# Reshaping a nanobody against a Vibrio Tsi6 domain-containing protein

Our target is a Tsi6 domain-containing protein from Vibrio.

Target sequence: MLKNLLVDQIKYTIKLLDDKYKRSGEVIILEYTNMYKEVLASIENDDSNDSVKMKALRLLNLTRGYMESSSDYQQKFLDEMYKTEKLIRSF

Starting nanobody, numbered sequentially along the chain: QVQLVETGGGLVQPGGSLRLSCTASGFTFSDYLMTWYRQAPGKQRELVAVIEGETGSANYTDSVRGRFTISRDNTKNMVYLQMNSLKPEDTAVYYCNVFFSPSWGQGTQVTVSS

Backbone model:
């Protein structure tokens, strides 16, 4: 149940990150997208909960990491990244 | 500017110990999860350990669990990796990190040689 919610949220966040990359071409967005995809792949490969958790914990800093490098703070993709991070904390 | 400086690497025999240090600057250190990665010759960089900022809660990859301990000192902006029971397969350049992409340090070489 919780894994299904996380998967759906990650997929939606990836969609928004892909859209942002198409508009901006920022390498940081591509790298963050790949980190999200690594978590999704770990879940889909039936990796252990501990292994998935380790990869997912890296996502916790990324909303703030982007905001440290950009002045563009009011974006839907950042909202969804933040929601992903909240789900990870309850996982 | 985010800056991360790794120290404490060296040459050690199998079964030995090393303590790595990472000095961080350019961000509010205590707010963020810190991570150790390593990269062996010819391999991709891999996750080793993580430590949360506020709680200090730690987690490890399976290959190092029980042998390595990550810790932090928020008053000194430092994160540490205590490495015990070292094996040849632990040979790598070790990096600390906070935001993945924006900044990587030079790393510190750990060589475990029989």
């Amino acid at each position: 149940m919780l894994k299904n919610l996380l998967v759906d949220q990650i997929k939606y966040t990836i969609k928004l990150l892909d859209d942002k990359y198409k508009r901006s071409g920022e390498v940081i967005i591509l790298e963050y997208t790949n980190m999200y995809k690594e978590v999704l792949a770990s879940i889909e490969n039936d990796d252990s909960n501990d292994s998935v958790k380790m990869k997912a914990l890296r996502l916790l800093n990324l909303t703030r990491g982007y905001m440290e490098s950009s002045s563009d703070y009011q974006q839907k993709f950042l909202d969804e990244m933040y929601k992903t991070e909240k789900l990870i904390r309850s996982f | 500017q985010v800056q991360l400086v790794e120290t404490g690497g060296g040459l050690v025999q199998p079964g030995g110990s090393l303590r790595l240090s990472c000095t961080a600057s350019g961000f509010t250190f205590s707010d963020y999860l810190m991570t150790w990665y390593r990269q062996a010759p010819g391999k991709q960089r891999e996750l080793v350990a993580v430590i949360e900022g506020e709680t200090g809660s730690a987690n490890y990859t399976d290959s190092v669990r029980g042998r390595f301990t990550i810790s932090r000192d928020n008053t000194k902006n430092m994160v540490y990796l205590q490495m015990n029971s070292l094996k040849p397969e632990d040979t790598a350049v070790y990096y600390c990190n906070v935001f993945f992409s924006p900044s990587w340090g030079q790393g510190t070489q750990v060589t475990v040689s029989s």

Nothing here is measured in a lab: every structure and every outcome is a computed prediction.

## 1. D31Q+Y32D

Introduce D31Q+Y32D and what you get is a large decline in predicted binding from our baseline, the starting design. Both positions sit in the binder's CDR1 loop. D31 has no stable contact, but Y32 rests against target N61 and R64 and hydrogen-bonds to the arginine. The variant has no reliable pose. Losing the ring is the likelier cause, though we can't separate the substitutions.

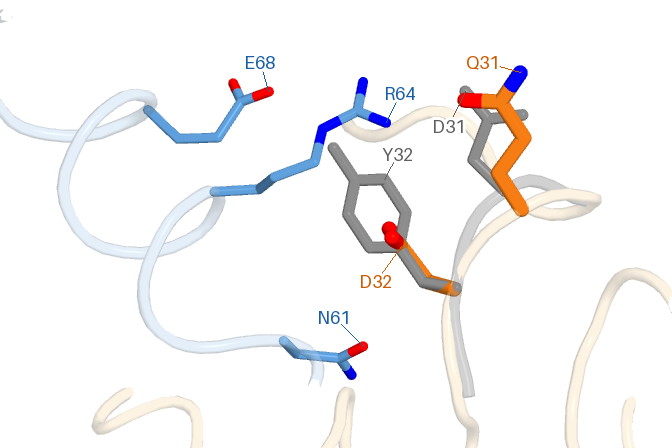
D31Q+Y32D overlaid on the baseline pose near target N61, R64 and E68, with old side chains gray, new ones orange and target residues blue. These views use one predicted model apiece and draw its polar contacts as dashes; the discussion ignores those that don't recur across predictions.

## 2. Y32K

For the Y32K variant, we'd expect binding to be far weaker than the baseline's. Here the tyrosine changes alone, and that is enough to leave the binder's placement uncertain. Lysine removes the ring from target N61 and R64 and would bring a positive charge near that arginine, so lost packing and repulsion may both contribute.

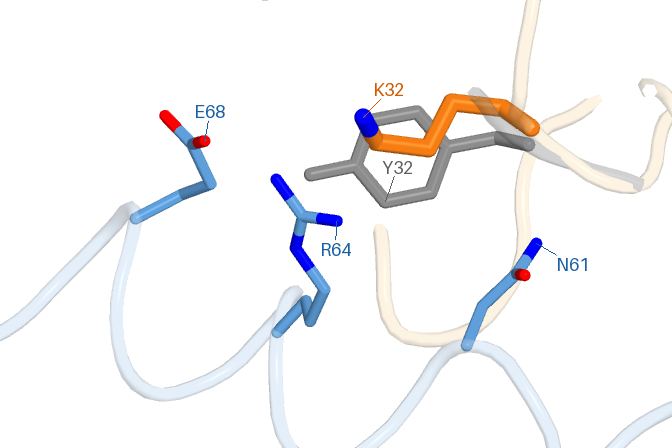
Y32K overlaid on the baseline pose beside target N61, R64 and E68.

## 3. Y32R+F100P

Against the baseline, Y32R+F100P is predicted to leave the nanobody a much poorer binder. We give up both the tyrosine against target N61 and R64 and, in CDR3, the phenylalanine against target M35. No dependable pose emerges. Arginine may repel target R64, and proline may distort the loop.

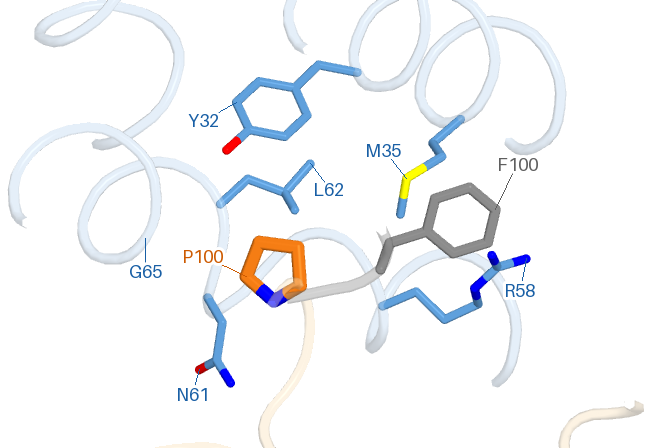
F100P with target Y32, M35, R58 and L62.

## 4. N59D

If N59D goes ahead, the baseline is expected to remain the better binder. The binder's N59, in CDR2, lies against target M54, and with aspartate the complex can't be placed with confidence. The side chains are nearly the same size, so we might suspect the new charge, perhaps because target D50 is nearby.

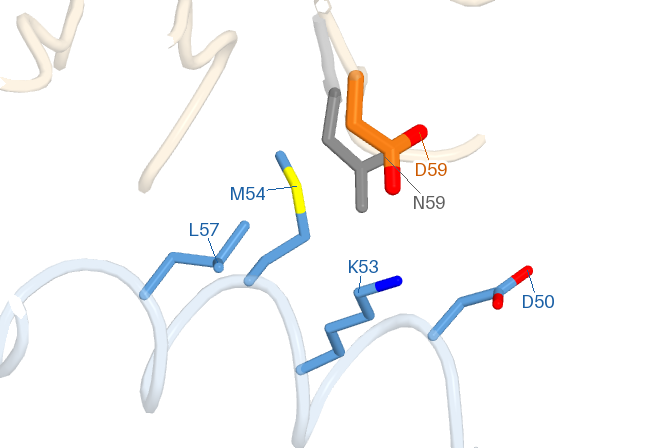
N59D with target D50, K53, M54 and L57.

## 5. F100G+P102N

F100G+P102N is a large predicted loss for binding. In the baseline's CDR3, F100 leans on target M35, while P102 only grazes target I28. The variant gives us no trustworthy contacts to inspect. It strips away a hydrophobic side chain and probably loosens the loop, and either could matter.

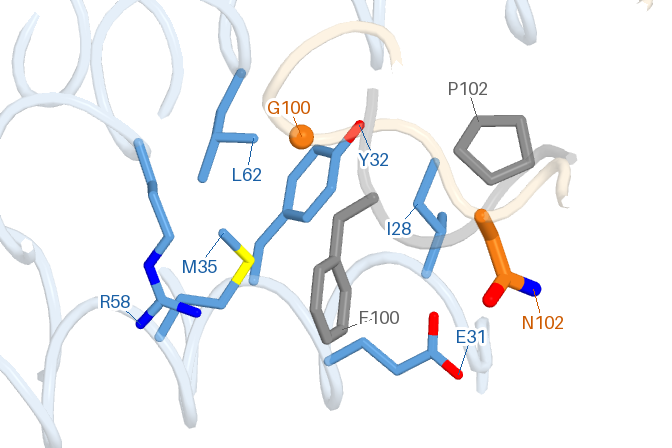
F100G+P102N overlaid on the baseline pose near target I28, E31 and M35.

## 6. L33V+S101G

L33V+S101G: a better binder in the prediction, and our new baseline. In CDR1, valine keeps leucine's contact with target L57 and its backbone hydrogen bond to target N61, and also reaches target L60. In CDR3, glycine gives up serine's hydrogen bond to target E31 and just brushes target I28.

The neighbours shift too. Binder Y32 moves its hydrogen bond from target R64 to E68, binder D31 meets target R64, and binder V50 meets target L57. Binder F99 leaves target N61 and G65 for M35, while binder F100 takes over at G65. A compact valine may fit the target's leucines better, but glycine's flexibility could equally drive the gain.

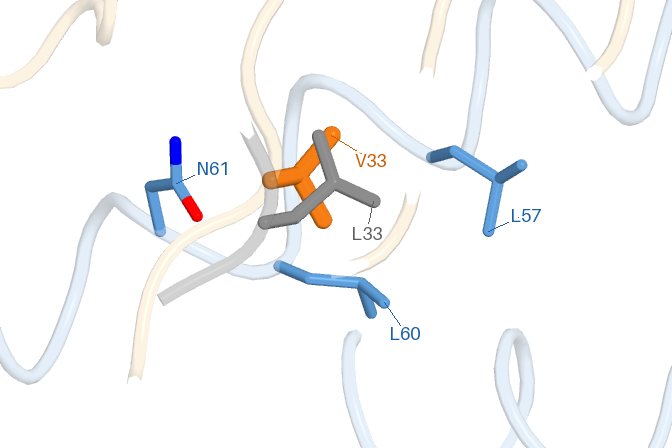
L33V with target L57, L60 and N61.

## 7. N59E+P102V

Introduce N59E+P102V and you get essentially no shift in predicted binding, so the baseline stays. Binder N59 now hydrogen-bonds to the backbone of target D50. Glutamate loses that bond and sits near D50's like charge, but keeps target M54 and adds K53, which may compensate. Binder V102 skims target I28, where proline has no regular contact. So negative charge at 59 isn't always costly, and reach or context may matter.

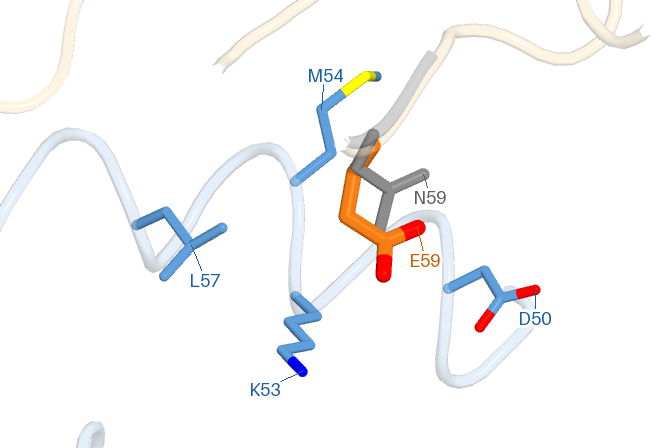
N59E with target D50, K53, M54 and L57.

## 8. F99Y+F100M

For the F99Y+F100M variant, we'd expect binding on par with the baseline's, and we don't keep it. Tyrosine at 99 retains the contact with target M35 and adds R58, while position 100 trades target G65 for E68. Both CDR3 side chains remain sizeable, which may be why the exchange is tolerated.

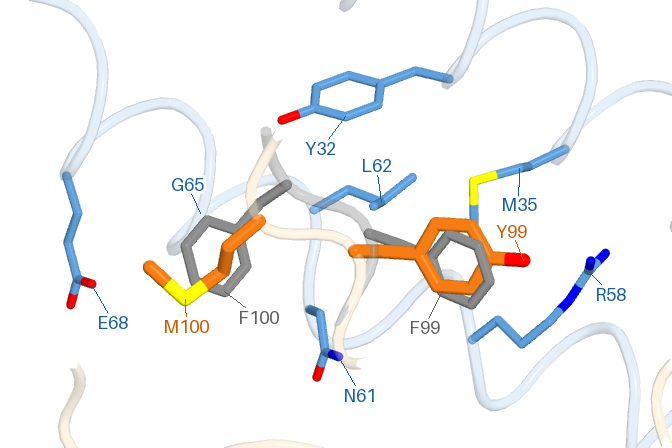
F99Y+F100M with target M35, R58, G65 and E68.

## 9. N59H+F99Y

Against the baseline, N59H+F99Y is predicted to leave binding about unchanged. Histidine loses the hydrogen bond to target D50's backbone but lies against target L57 as well as M54. Tyrosine stays on target M35, this time adding E31 and L62. The extra contacts bring no net advantage, and the baseline stands.

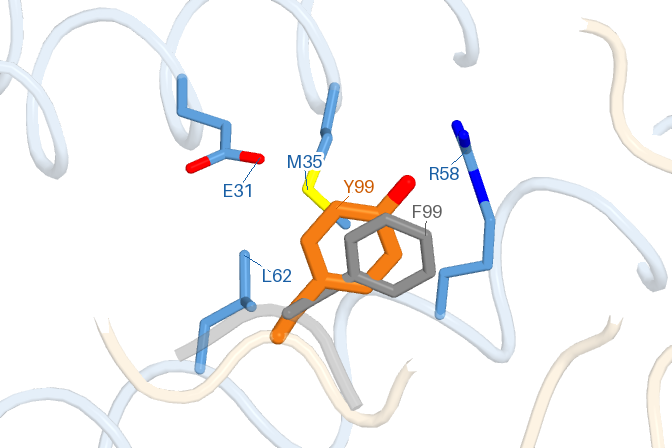
F99Y with target E31, M35, R58 and L62.

## 10. F99V

If F99V goes ahead, we expect the baseline to be roughly matched as a binder. Valine still reaches target M35 and also touches R58. In this arrangement of CDR3, a small hydrophobic side chain apparently serves as well as a ring. We carry on with phenylalanine.

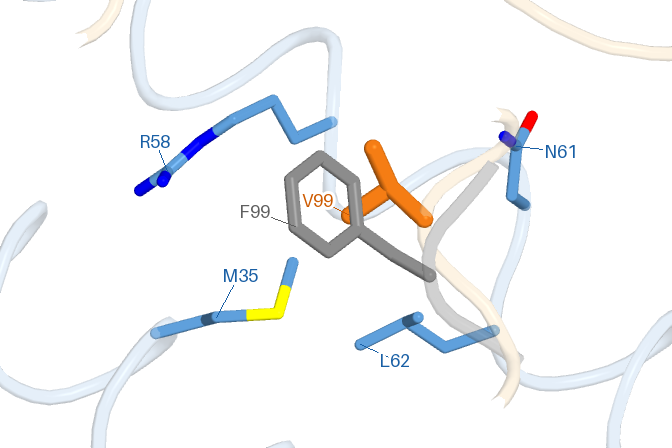
F99V with target M35, R58, N61 and L62.

## 11. V50K+F100L+G101Y

V50K+F100L+G101Y is a heavy loss for modelled binding. In the baseline, binder V50 in CDR2 covers target M54 and L57, binder F100 lies over target G65, and binder G101 grazes target I28. The variant's pose is unreliable. Lysine would put a charge on a hydrophobic patch, and tyrosine could crowd CDR3, but we can't single out a cause.

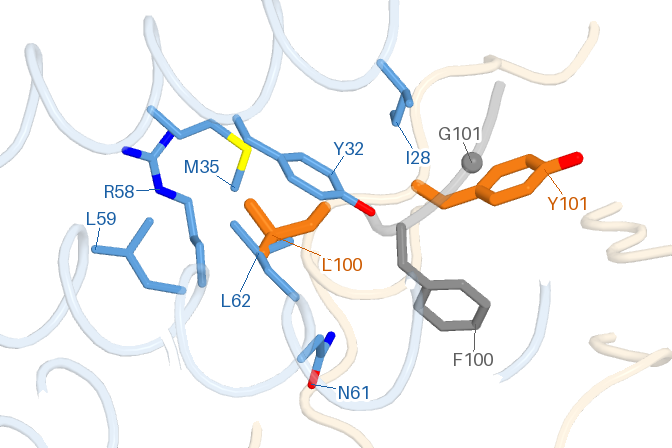
F100L+G101Y overlaid on the baseline pose near target I28, Y32, M35 and N61.

## 12. Y32E+V33Q

Y32E+V33Q: a far worse binder, as computed. These CDR1 positions normally cover target N61 and R64 with the tyrosine, and target L57 and L60 with the valine. With both replaced, no convincing pose appears. Glutamate might attract target R64, but target E68 is also close, and glutamine seems a poor partner for leucines.

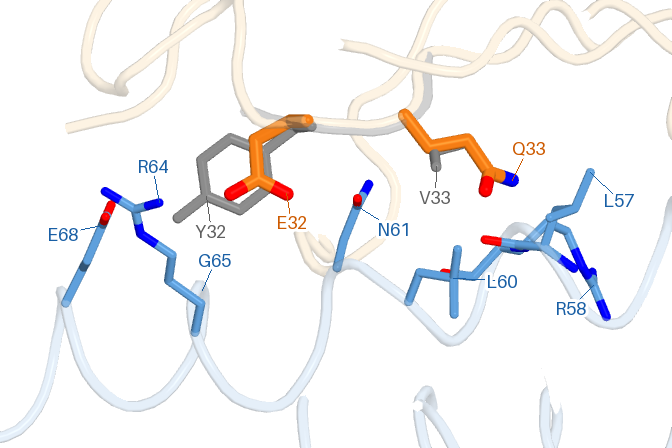
Y32E+V33Q overlaid on the baseline pose near target L57, L60, N61, R64 and E68.

## 13. Y32H+E52W+F100Q

Introduce Y32H+E52W+F100Q and predicted binding falls sharply. Every CDR changes at a contact: binder Y32 at target N61, R64 and E68, binder E52 at target L57, and binder F100 at target G65. Histidine is a smaller, polar ring, tryptophan adds bulk, and glutamine removes hydrophobic surface. Without a credible pose, we can't say which hurts.

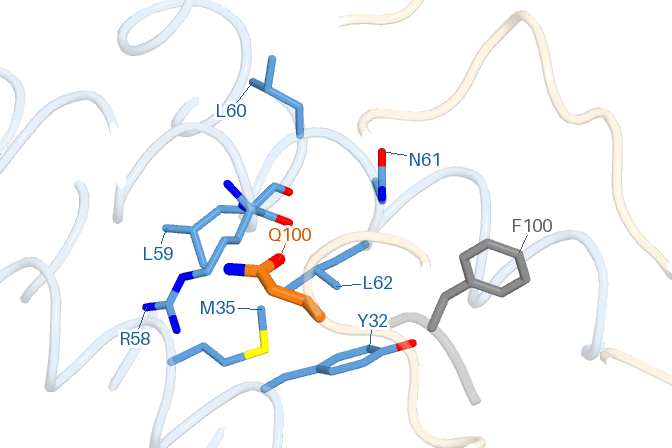
F100Q overlaid on the baseline pose near target Y32, M35, N61 and L62.

## 14. D31W+Y32N+P102W

For D31W+Y32N+P102W, we'd expect much weaker binding than the baseline's. Tryptophan can't keep the salt bridge that binder D31 now makes with target R64, and asparagine offers less surface than tyrosine to target N61 and R64. Binder P102 has no lasting contact to lose. The new pose is uncertain, so damage around R64 is only a plausible reading.

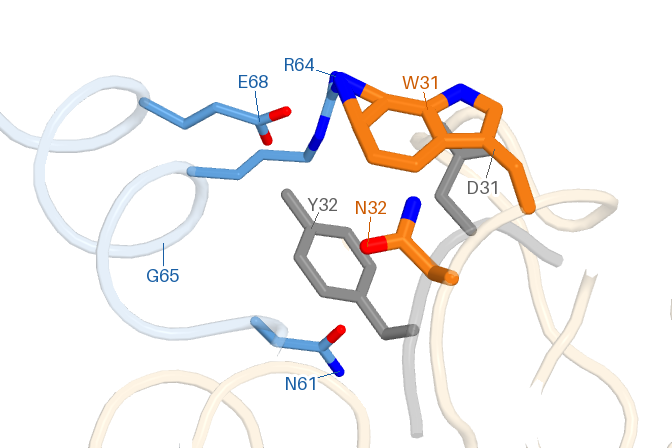
D31W+Y32N with target N61, R64, G65 and E68.

## 15. Y32D+V98Q

Against the baseline, Y32D+V98Q is predicted to give a far poorer binder, with no well-defined pose. Binder V98, in CDR3, makes a backbone hydrogen bond with target N61, which glutamine could in principle preserve. Suspicion therefore falls more on losing the tyrosine against target N61 and R64, though glutamine could also disturb the loop.

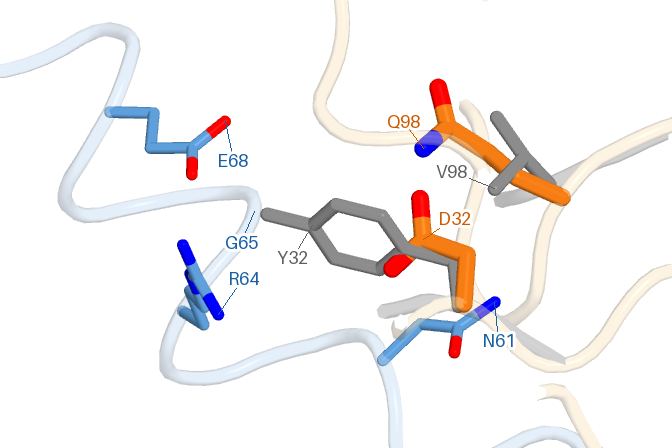
Y32D+V98Q overlaid on the baseline pose near target N61, R64, G65 and E68.

## 16. F27A+Y32A

If F27A+Y32A goes ahead, the baseline is predicted to stay the better binder. Position 27 in CDR1 has no consistent contact either way. Alanine at 32 only just reaches target N61 and loses R64 and E68. Binder D31 no longer rests on target R64, nor framework L47 on target K55. Binder F99 moves onto target N61 and R64, which may be why this drop is milder than others involving position 32.

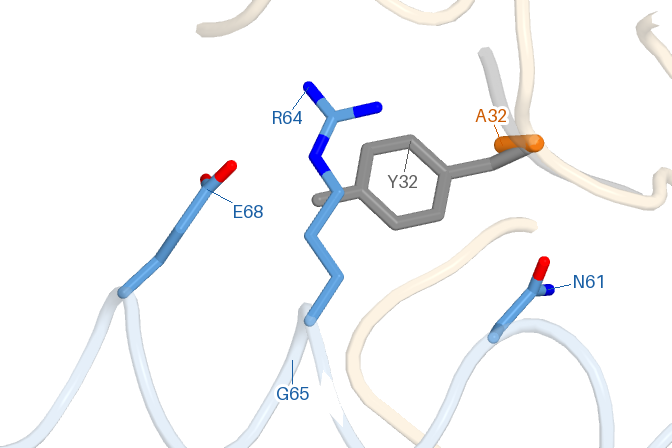
Y32A with target N61, R64, G65 and E68.

## 17. Y32L+F99W+F100M

Y32L+F99W+F100M is a predicted gain for binding, and becomes the baseline. Leucine keeps the packing against target N61 and R64 without tyrosine's hydrogen bond to target E68. Position 99 leaves target M35, and its tryptophan spreads across target N61, R64, G65 and E68, with a backbone hydrogen bond to the target's own Y32. Position 100 moves the other way, from target G65 to M35. Binder G101 gains a backbone hydrogen bond with target E31, while binder D31 stops packing against target R64.

Target G65 has no side chain, which plausibly leaves room on the helix for a broad ring. Still, the credit belongs to the combination.

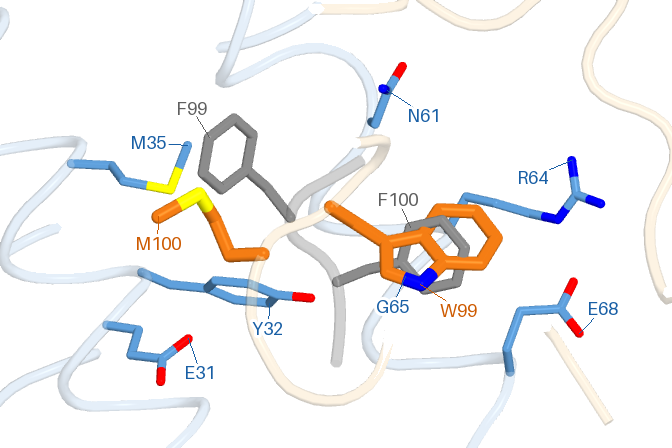
F99W+F100M with target Y32, M35, N61, R64, G65 and E68.

## 18. P102S

P102S: a better binder by prediction, and we carry it forward. Proline lightly touches target I28, serine has no persistent contact, and binder N59 loses its hydrogen bond to target D50's backbone. The contacts don't explain this gain. Perhaps CDR3 settles more easily without proline's constraint.

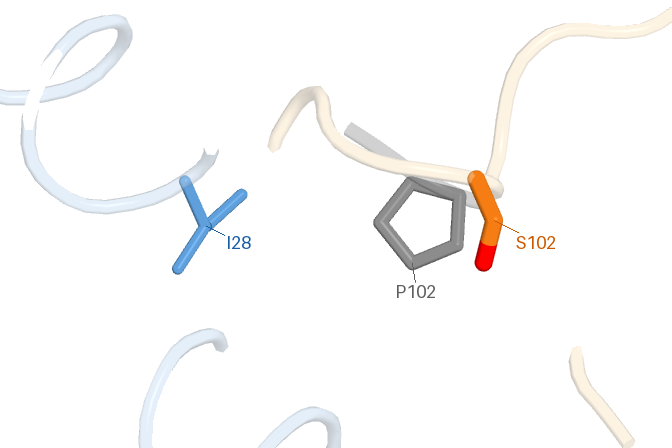
P102S with target I28.

## 19. E52I

Introduce E52I and what you get is a steep decline in predicted binding. In CDR2, both glutamate and isoleucine lie against target L57, so the local contact doesn't tell us why. Elsewhere, binder T28 gains a backbone hydrogen bond and binder D31 a salt bridge with target R64, and binder V50 regains target L57. But framework Y37 loses its hydrogen bond to target R58, and binder W99 loses its backbone bond to target Y32 and its packing against target N61. The binder may be shifting into a poorer overall fit.

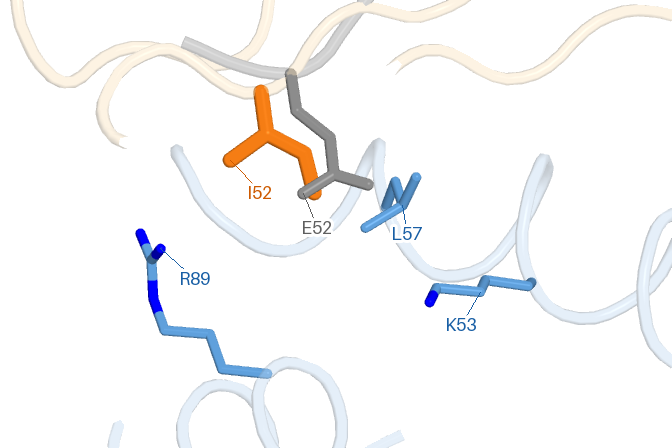
E52I with target K53, L57 and R89.

## What this target wants from a binder

The best design is variant 18, carrying Y32L+L33V+F99W+F100M+S101G+P102S. It is predicted to bind far better than the start, with moderate confidence in the modelled interface.

Its sequence: QVQLVETGGGLVQPGGSLRLSCTASGFTFSDLVMTWYRQAPGKQRELVAVIEGETGSANYTDSVRGRFTISRDNTKNMVYLQMNSLKPEDTAVYYCNVWMGSSWGQGTQVTVSS

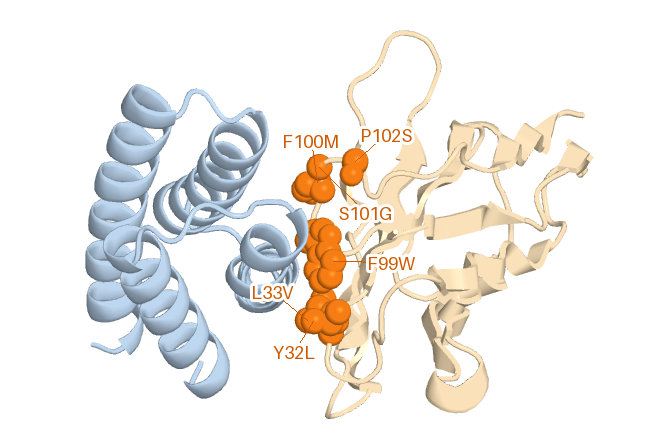
The whole final complex, with the target pale blue, the binder pale orange and the side chains that differ from the start as orange spheres.

The predictions favor covering the target's helical surface from M54 to E68 with largely hydrophobic side chains. At binder position 32, that means tyrosine or leucine against target N61, and at 33, valine against target L57 and L60. In CDR3, they favor tryptophan at 99 over target G65 and methionine at 100 against target M35, in combination with binder L32. Small residues follow: glycine at 101 and serine at 102.

Around these, the favored design keeps backbone hydrogen bonds between binder positions 33 and 98 and target N61. Binder V50 and N59 cover target M54, with some latitude at 59, and binder E52 meets target L57. Framework Y37 and L47 engage target R58, though no variant tests them.

The predictions argue against lysine at binder position 32, aspartate at 59 and isoleucine at 52, each tested alone. With less certainty, because the substitutions come in groups, they also disfavor other charged or smaller polar residues or alanine at 32, glutamine at 33, lysine at 50, and glycine or proline at 100.